# An antibody Fv against the ribonuclease VapC

Target, ribonuclease VapC: MILADTSIWIDHFRVTNLAVVRAIRERTLVIHPYVIGELALGSLKSRDQTIARLSRFHHLPKVPHDDILKMIETLSLYGRGLGYVDVHLLASCIATANCKLLTRDRRLRETAEQLGIAV

Starting Fv: VH: QVQLVQSGAEVKKPGASVKVSCRASGYNIIFYGMSWVRQAPGQGLEWMGWILNLIRFTDYSQKLQGRVTMTTDTSTNTVYMELRTLQSDDTAVYYCARQNLGITSPDGDTGLDVWGQGTTVTVSS VL: DVVMTQSPLSLPVTLGQPASISCRSSQSLVLSDGNTYLNWFQQGPGQSPRRLIYKVSNRASGVPDRFSGSGSGTDFTLKISRVEAEDVGVYYCMQSFQYPFTFGGGTKVEIK

Predicted starting complex, target first:
């Protein structure tokens, strides 16, 4: 399964992302609820339709906040330029069988590589 | 060196609960998952679910959803599996098995590499 | 759920001779990373399972080199090049491609 972060979705909306298209065609694309939330804060074209389409993908489970804080400390994820939502994506990917994270953010990709969950 | 030691055999009546412990030595459970697998007498292996100890995430087989709870105690390096509302067809040997994660397996191993000795649970009237 | 089908159900073997066990999955176990998530286990009489092979062909630590795995996609084989007395027991394949993890029905290996 492939989880695309917010940066990938933003790029895909501007110029079709081939990795996203391939994942959709192969039925391997999943979404995180917080990625939907971040995209919903933006100026979306055909807003209701876009959110409805995103919501139809399989959603990864959310990880409780206190467990995210524990993960940050245990894995020393602080001080790497990661956002809070980025850590949620990492956690939900780890919790999902054979899920890989697709991102354009170099620091998130490097962390995902260290965790064995990068595309 | 790496070892999983489970609690002893249990005899239970229908409707009771059982809680099986799995204590790890030789590694820290927080960096691994733990699957539970059971085997009824003369039968094959049935995956029950798992716990991701790092974030205490659990996912259970649909058959057992609502009757099983898996927990972790990182201070004792131990995972627990509790099965409630026992019936006679829950009679089995229950195994804990260490589950590799991406962080612990650079070559992408996601299998069950270390198994406990098993705990026999007998449910009879 | 991914259905795992093993054959044969029972395999009488002669000491020192080769043995071969087959496993088939109801769907491909190949992930987009190029890895195939197929495992083999041995369970001796009265014992817990022991992992033999992961990712089709990688031997687990301490497993003798007479055990080898092969296959691709949906069809997999475990081979024992020269069967020894300690190889008796039930062999299981398992997919770790997706949850729930699922096992084959088992193949009982006996010395004839």
């Amino acid at each position: 399964m492939i989880l695309a972060d917010t940066s990938i979705w933003i790029d895909h909306f501007r110029v079709t992302n081939l990795a996203v298209v391939r994942a959709i065609r192969e039925r391997t694309l999943v979404i995180h609820p917080y990625v939907i939330g971040e995209l919903a804060l933006g100026s979306l074209k055909s807003r209701d339709q876009t959110i409805a389409r995103l919501s139809r993908f399989h959603h990864l489970p959310k990880v409780p906040h206190d467990d995210i804080l524990k993960m940050i400390e245990t894995l020393s994820l602080y001080g790497r330029g990661l956002g809070y939502v980025d850590v949620h994506l990492l956690a939900s990917c780890i919790a999902t069988a054979n899920c890989k994270l697709l991102t354009r953010d170099r620091r998130l990709r490097e962390t995902a590589e260290q965790l064995g969950i990068a595309v | 060196q790496v070892q999983l030691v489970q609690s002893g055999a249990e005899v239970k009546k229908p409707g009771a609960s059982v809680k099986v412990s799995c204590r790890a030595s030789g590694y820290n459970i927080i960096f691994y998952g733990m699957s539970w697998v059971r085997q009824a007498p003369g039968q094959g292996l049935e995956w029950m679910g798992w716990i991701l100890n790092l974030i205490r995430f659990t996912d259970y087989s649909q058959k057992l959803q609502g009757r099983v709870t898996m927990t972790t105690d990182t201070s004792t390096n131990t995972v627990y599996m509790e099965l409630r509302t026992l019936q006679s067809d829950d009679t089995a040997v229950y195994y804990c098995a260490r589950q590799n994660l991406g962080i612990t397996s650079p070559d992408g191993d996601t299998g069950l590499d270390v198994w406990g000795q098993g705990t026999t649970v007998t449910v009879s009237s | 759920d991914v259905v795992m089908t093993q054959s044969p159900l029972s395999l009488p073997v002669t000491l020192g001779q080769p043995a071969s066990i087959s496993c088939r999955s109801s769907q491909s176990l190949v992930l987009s990373d190029g890895n195939t998530y197929l495992n083999w286990f041995q369970q001796g009489p009265g014992q817990s399972p022991r992992r033999l092979i992961y990712k089709v062909s990688n031997r687990a630590s301490g497993v003798p080199d007479r055990f080898s795995g092969s296959g691709s996609g949906t069809d997999f084989t475990l081979k024992i090049s020269r069967v020894e007395a300690e190889d008796v027991g039930v062999y299981y394949c398992m997919q770790s491609f997706q949850y729930p993890f699922t096992f084959g029905g088992g193949t009982k290996v006996e010395i004839k």

The site centred on the target's helical residues Asp67, Lys70, Met71, Thr74, Leu75, Ile94, Ala95 and Leu115, bordered by the loop residues Pro61, Val63 and Thr96 to Asn98. In the starting design, CDR-H1 and CDR-H2 covered the largely nonpolar part, VH Arg56 formed a salt bridge with Asp67, and CDR-H3 reached Leu115. CDR-L1 and CDR-L3 gathered around Asn98.

Every structure and binding outcome here came from computation rather than experiment. Antibody residues carry VH or VL and are numbered sequentially along each chain; residues without a prefix belong to the target.

## 1. CDR-H3 and CDR-L1

The first mutant changed VH Ile103 to Val and VL Tyr37 to Asn. The isoleucine had packed against Leu115 and shared a backbone hydrogen bond with it, while the tyrosine lay against Asn98. By prediction, the pair severely compromised binding, and the starting design was kept. No reliable pose emerged. Both replacements were smaller, so lost packing was a plausible cause, though neither could be blamed individually.

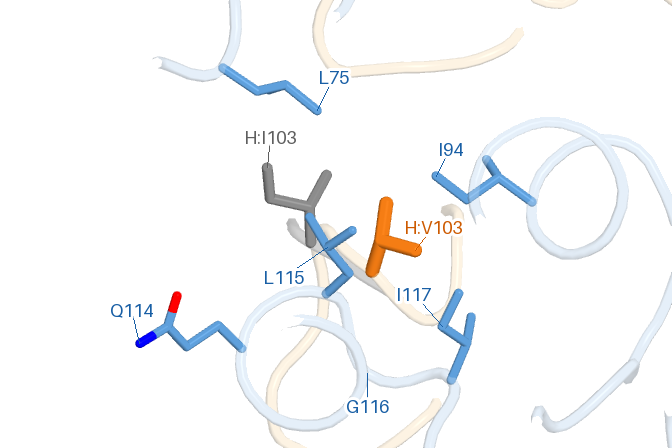
VH Ile103 to Val, overlaid on the earlier pose near Leu115, with the old side chain gray, the new one orange and target residues blue. Each close-up shows one of several predicted models, with close polar atoms joined by dashes; a bond that most other predictions lack is treated as absent in the text.

## 2. Four loops

VH Phe57 to Tyr, VH Ile103 to Val, VL Asp33 to Asn and VL Phe97 to Ala came together. The original residues had, respectively, covered Pro61 and Ala95, engaged Leu115, grazed Lys100 and made a backbone hydrogen bond to Asn98. Predicted affinity fell far below that of the best design so far. The complex could not be modelled confidently. The valine recurred from the first mutant, but its effect was again entangled with others.

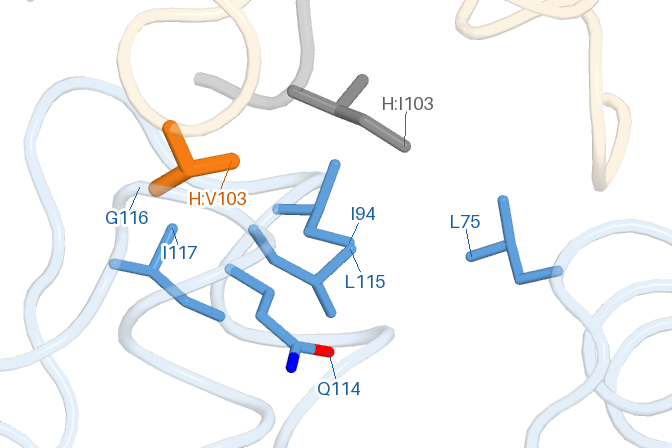
VH Ile103 to Val, overlaid on the earlier pose beside Ile94 and Leu115.

## 3. CDR-L1 and CDR-L3

This mutant changed VL Asp33 to Thr and VL Tyr99 to Phe. The aspartate had only brushed Lys100, whereas the tyrosine rested on Thr96 and Ala97. The computed verdict was destabilizing, and the mutant was dropped. With its pose uncertain, the loss could not be assigned to either the missing charge or the missing hydroxyl.

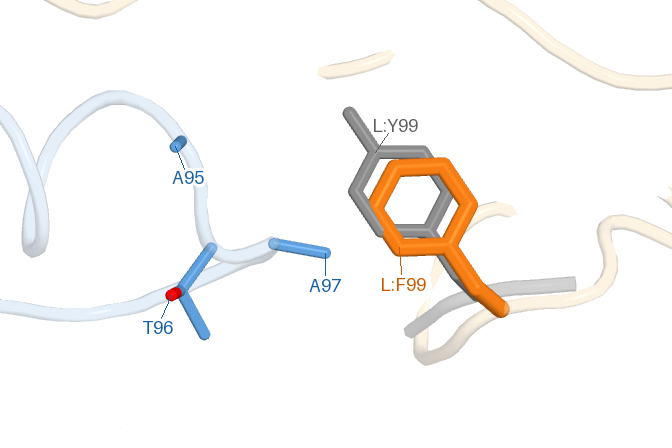
VL Tyr99 to Phe beside Thr96 and Ala97.

## 4. CDR-H3 and CDR-L3

VH Ile103 to Leu moved a branch in the side chain touching Leu115, and VL Tyr99 to His put a smaller, more polar ring in place of the one on Thr96 and Ala97. In the model, these mutations appeared to weaken binding and were not kept. No dependable pose was found; either contact may have required its original shape.

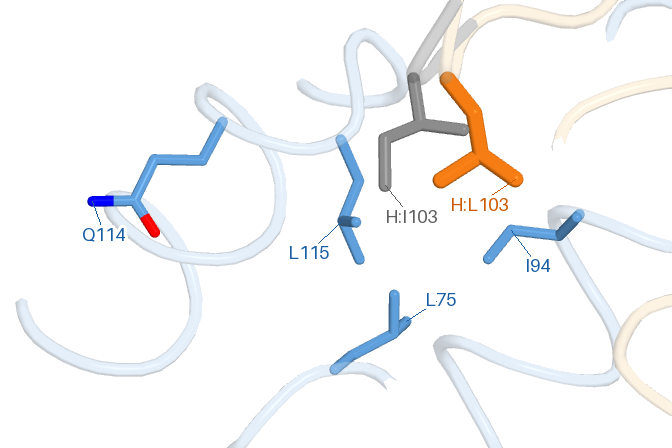
VH Ile103 to Leu near Ile94 and Leu115.

## 5. CDR-H3 and CDR-L2

VH Gly102 to Ser was paired with VL Val56 to Ala. The glycine had lightly touched Leu115 and Gly116, and the valine had no lasting contact. Predicted affinity increased, making this the best design so far.

VH Ser102 hydrogen-bonded to the backbone of Leu115 and packed against Gly116, while VH Ile103 lost its own backbone bond. A small hydroxyl group suits exposed main chain and may have helped, although the alanine, still out of contact, could have acted indirectly.

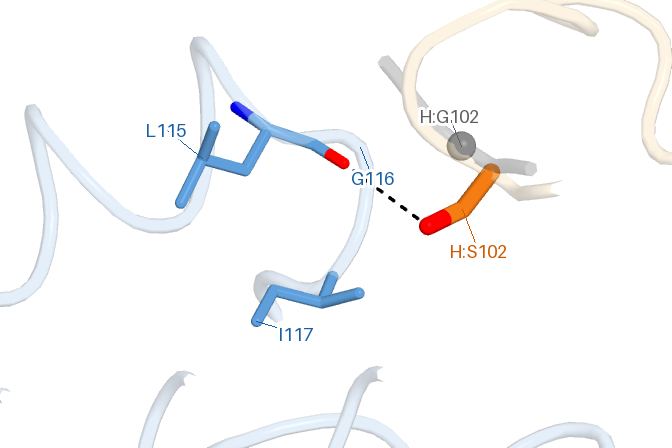
VH Gly102 to Ser beside Leu115 and Gly116.

## 6. CDR-L3

VL Ser96 to Leu altered a residue whose backbone hydrogen-bonded to Asn98. The mutation was computed to be destabilizing and was discarded. The bond survived, so the contacts did not explain the decline. Leucine may have crowded the antibody's own loops.

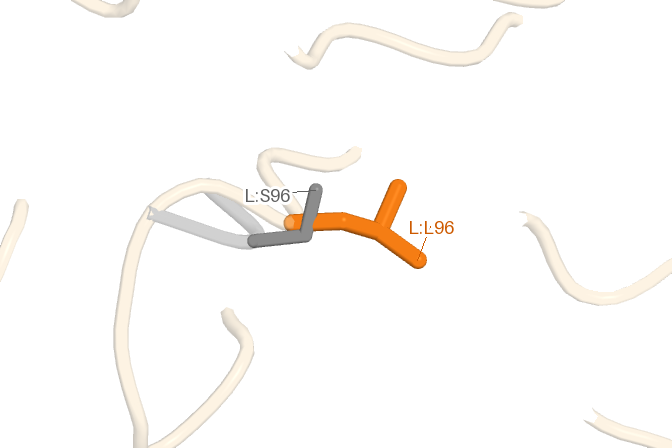
VL Ser96 to Leu, with no target residue near enough to be drawn.

## 7. CDR-H2

VH Phe57 to Ile replaced the ring lying on Pro61 and Ala95. By prediction, this single mutation badly compromised binding, and it was rejected. The mutant had no trustworthy pose. Aromatic faces pack well against proline, so the position probably needed a flat ring, which hydrophobicity alone could not replace.

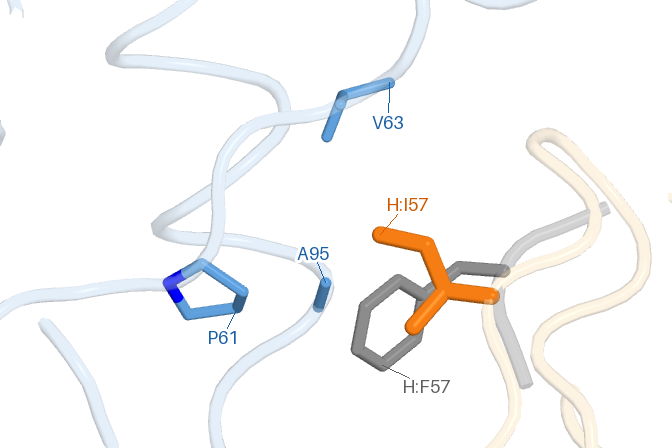
VH Phe57 to Ile near Pro61, Val63 and Ala95.

## 8. CDR-H1 and CDR-L3

VH Ile30 to Leu and VL Tyr99 to Leu changed the residues touching Thr74 and the Thr96–Ala97 stretch, respectively. Expected affinity dropped steeply relative to the best design so far, and the binding geometry was unresolved. Replacing VL Tyr99 had again accompanied a loss, suggesting a preference for tyrosine without isolating it.

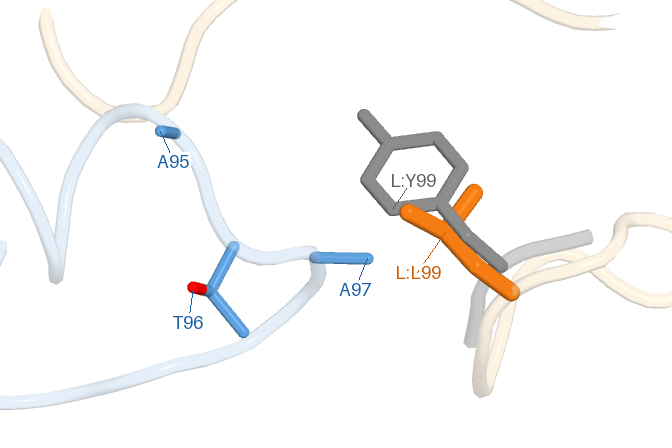
VL Tyr99 to Leu beside Thr96 and Ala97.

## 9. CDR-L1

VL Tyr37 to Met exchanged the ring against Asn98 for a flexible, nonpolar chain. The computed verdict was stabilizing, and the mutant became the best design so far.

Methionine preserved the packing, and VH Thr110 gained a hydrogen bond to Asn98. The slimmer side chain may have let CDR-H3 approach while still covering Asn98, which the short asparagine of the first mutant might not have done.

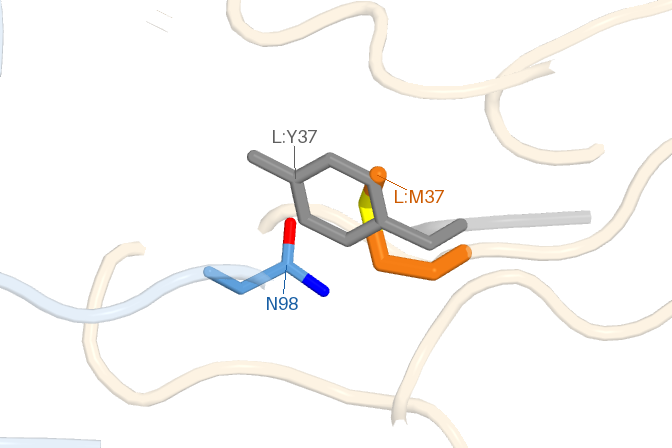
VL Tyr37 to Met beside Asn98.

## 10. CDR-H2 and CDR-L3

This mutant combined VH Asn53 to Asp with VL Phe97 to Tyr. The asparagine had no persistent contact, and the phenylalanine bonded to Asn98 through its backbone. In the model, the pair appeared to boost binding, and both were carried forward.

VL Tyr97 kept the backbone bond, and VH Asp53 made no regular contact. Elsewhere, VH Phe31 gained packing on Thr74, VH Ile55 on Ala95 and VH Arg56 on Asp67, while VH Leu52 left Ile94 and Ala95. The heavy chain seemed to have resettled, but neither mutation could take sole credit.

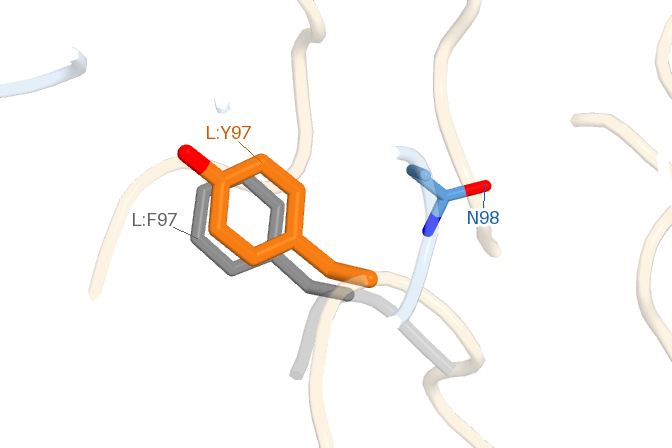
VL Phe97 to Tyr beside Asn98.

## 11. CDR-H3

VH Ser102 to Asp accompanied VH Thr110 to Asn. By now the serine only skimmed Lys100 and Leu115 to Ile117, while the threonine hydrogen-bonded to Asn98. Predicted affinity decreased sharply, and the best design so far stood.

VH Asp102 held no contact, VH Asn110 merely grazed Ala97 and Asn98, and VH Ile103 came off Leu115. The loop had apparently lost its anchors without gaining substitutes.

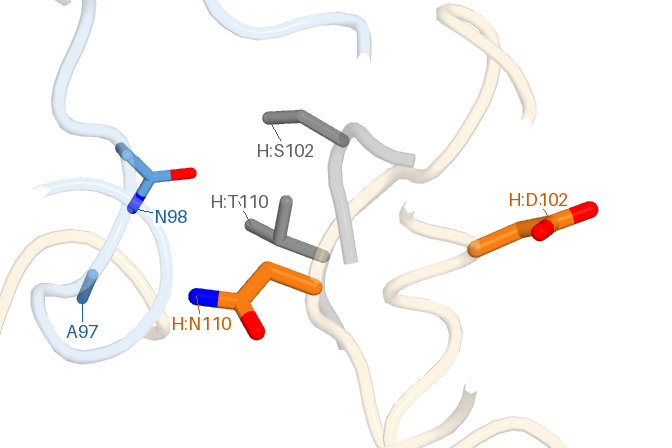
VH Ser102 to Asp and VH Thr110 to Asn with Ala97 and Asn98, the earlier binder overlaid on the new pose.

## 12. CDR-H2 and CDR-L3

VH Ile55 to Glu was joined by VL Ser96 to Asp, VL Tyr97 to Phe and VL Tyr99 to Thr. The isoleucine had nestled among Val63, Met71, Ala91 and Ala95. VL Ser96 and VL Tyr97 had made backbone bonds to Asn98, and VL Tyr99 had covered Thr96 and Ala97. The set was computed to be strongly destabilizing and was abandoned. No credible pose resulted. Burying a carboxylate in a nonpolar patch near Asp67 would be costly, but any of the four could have contributed.

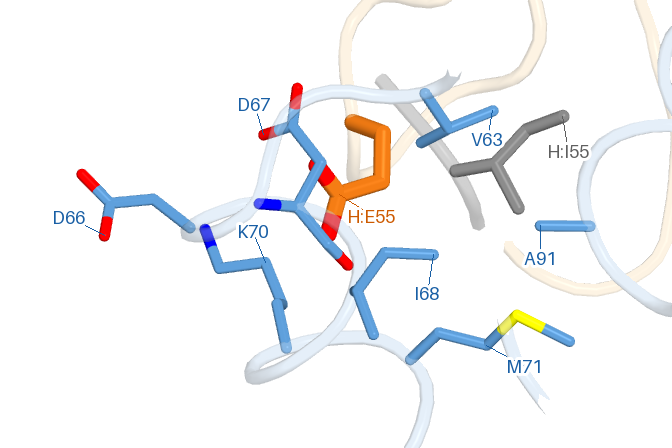
VH Ile55 to Glu, overlaid on the earlier pose near Val63, Asp67, Met71 and Ala91.

## 13. CDR-H2, CDR-L1 and CDR-L3

The mutations were VH Ile55 to Asn, VL Ser32 to Asn, VL Tyr97 to Asp and VL Gln98 to Lys. The isoleucine had occupied the Val63–Met71 patch, and the tyrosine's backbone had held Asn98. The serine had brushed Ile2 and Glu26, and the glutamine Ala97 and Asn98. By prediction, binding was greatly compromised, and none was retained. The pose was indeterminate, though the result fitted the idea that even an uncharged polar group suited VH position 55 poorly.

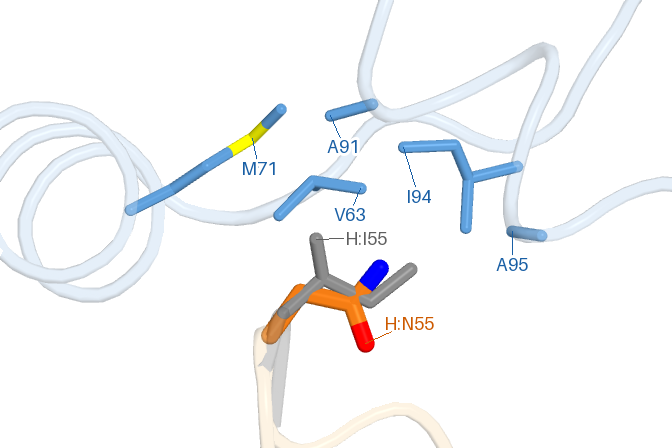
VH Ile55 to Asn, overlaid on the earlier pose near Val63, Met71 and Ala95.

## 14. CDR-H3

VH Asn100 to Ala and VH Leu101 to Lys were combined with VH Ser102 to Asp and VH Thr110 to Asn. The first two residues had no stable contact, the serine skimmed the region around Leu115, and the threonine bonded to Asn98. Predicted affinity rose above that of the best design so far, and all four were kept.

VH Lys101 hydrogen-bonded to the backbone of Leu115, and VH Asn110 to Asn98. VH Ala100 and VH Asp102 stayed out of contact, while VH Ile55 lost Ala91 and VH Ile103 lost Leu115. Adding the alanine and lysine had thus reversed the outcome of mutant 11, perhaps because lysine anchored the loop and balanced the neighbouring aspartate's charge.

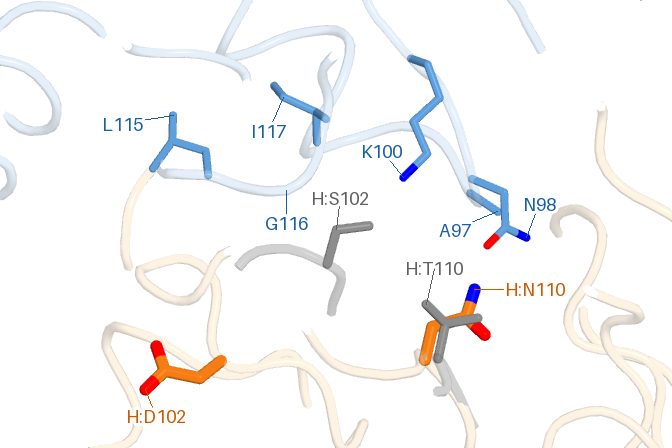
VH Thr110 to Asn and VH Ser102 to Asp near Asn98, Lys100 and Leu115.

## What the target asked of a binder

Mutant 14 was the best overall, with a confidently modelled interface and far better predicted binding than the starting design.

Final Fv: VH: QVQLVQSGAEVKKPGASVKVSCRASGYNIIFYGMSWVRQAPGQGLEWMGWILDLIRFTDYSQKLQGRVTMTTDTSTNTVYMELRTLQSDDTAVYYCARQAKDITSPDGDNGLDVWGQGTTVTVSS VL: DVVMTQSPLSLPVTLGQPASISCRSSQSLVLSDGNTMLNWFQQGPGQSPRRLIYKASNRASGVPDRFSGSGSGTDFTLKISRVEAEDVGVYYCMQSYQYPFTFGGGTKVEIK

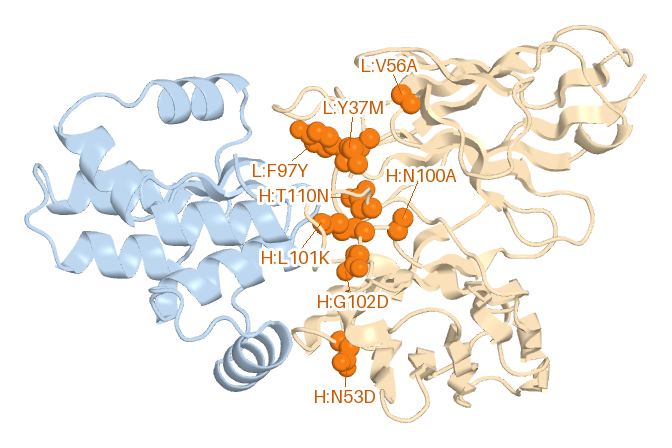
The final complex, with the target pale blue, the binder pale orange and side chains that differ from the start as orange spheres.

The predictions favored nonpolar coverage of the helical face: VH Phe31 and VH Leu54 on Thr74 and Leu75, VH Trp50 on Ala95, VH Ile55 among Val63, Met71 and Ala95, and the ring of VH Phe57 on Pro61 and Ala95. VH Ile103 finished against Ile94. Complementary charges lay alongside, with VH Arg56 paired to Asp67 and, in the final model, VH Asp53 paired to Lys70, where it may have offset the nearby arginine's like charge.

Asn98 was best served by backbone hydrogen bonds from VL Ser96 and VL Tyr97, a polar partner at VH position 110, and packing from VL Leu31 and a flexible VL Met37. VL Tyr99 covered Ala97 next door. A CDR-H3 hydrogen-bond donor for the Leu115 backbone featured in two predicted gains.

The clearest changes to avoid were isoleucine at VH position 57 and leucine at VL position 96. Evidence from combined mutations also argued against polar residues at VH position 55, replacing VL Tyr99 or VH Ile103, and introducing VH Asp102 with VH Asn110 without the accompanying changes at VH positions 100 and 101.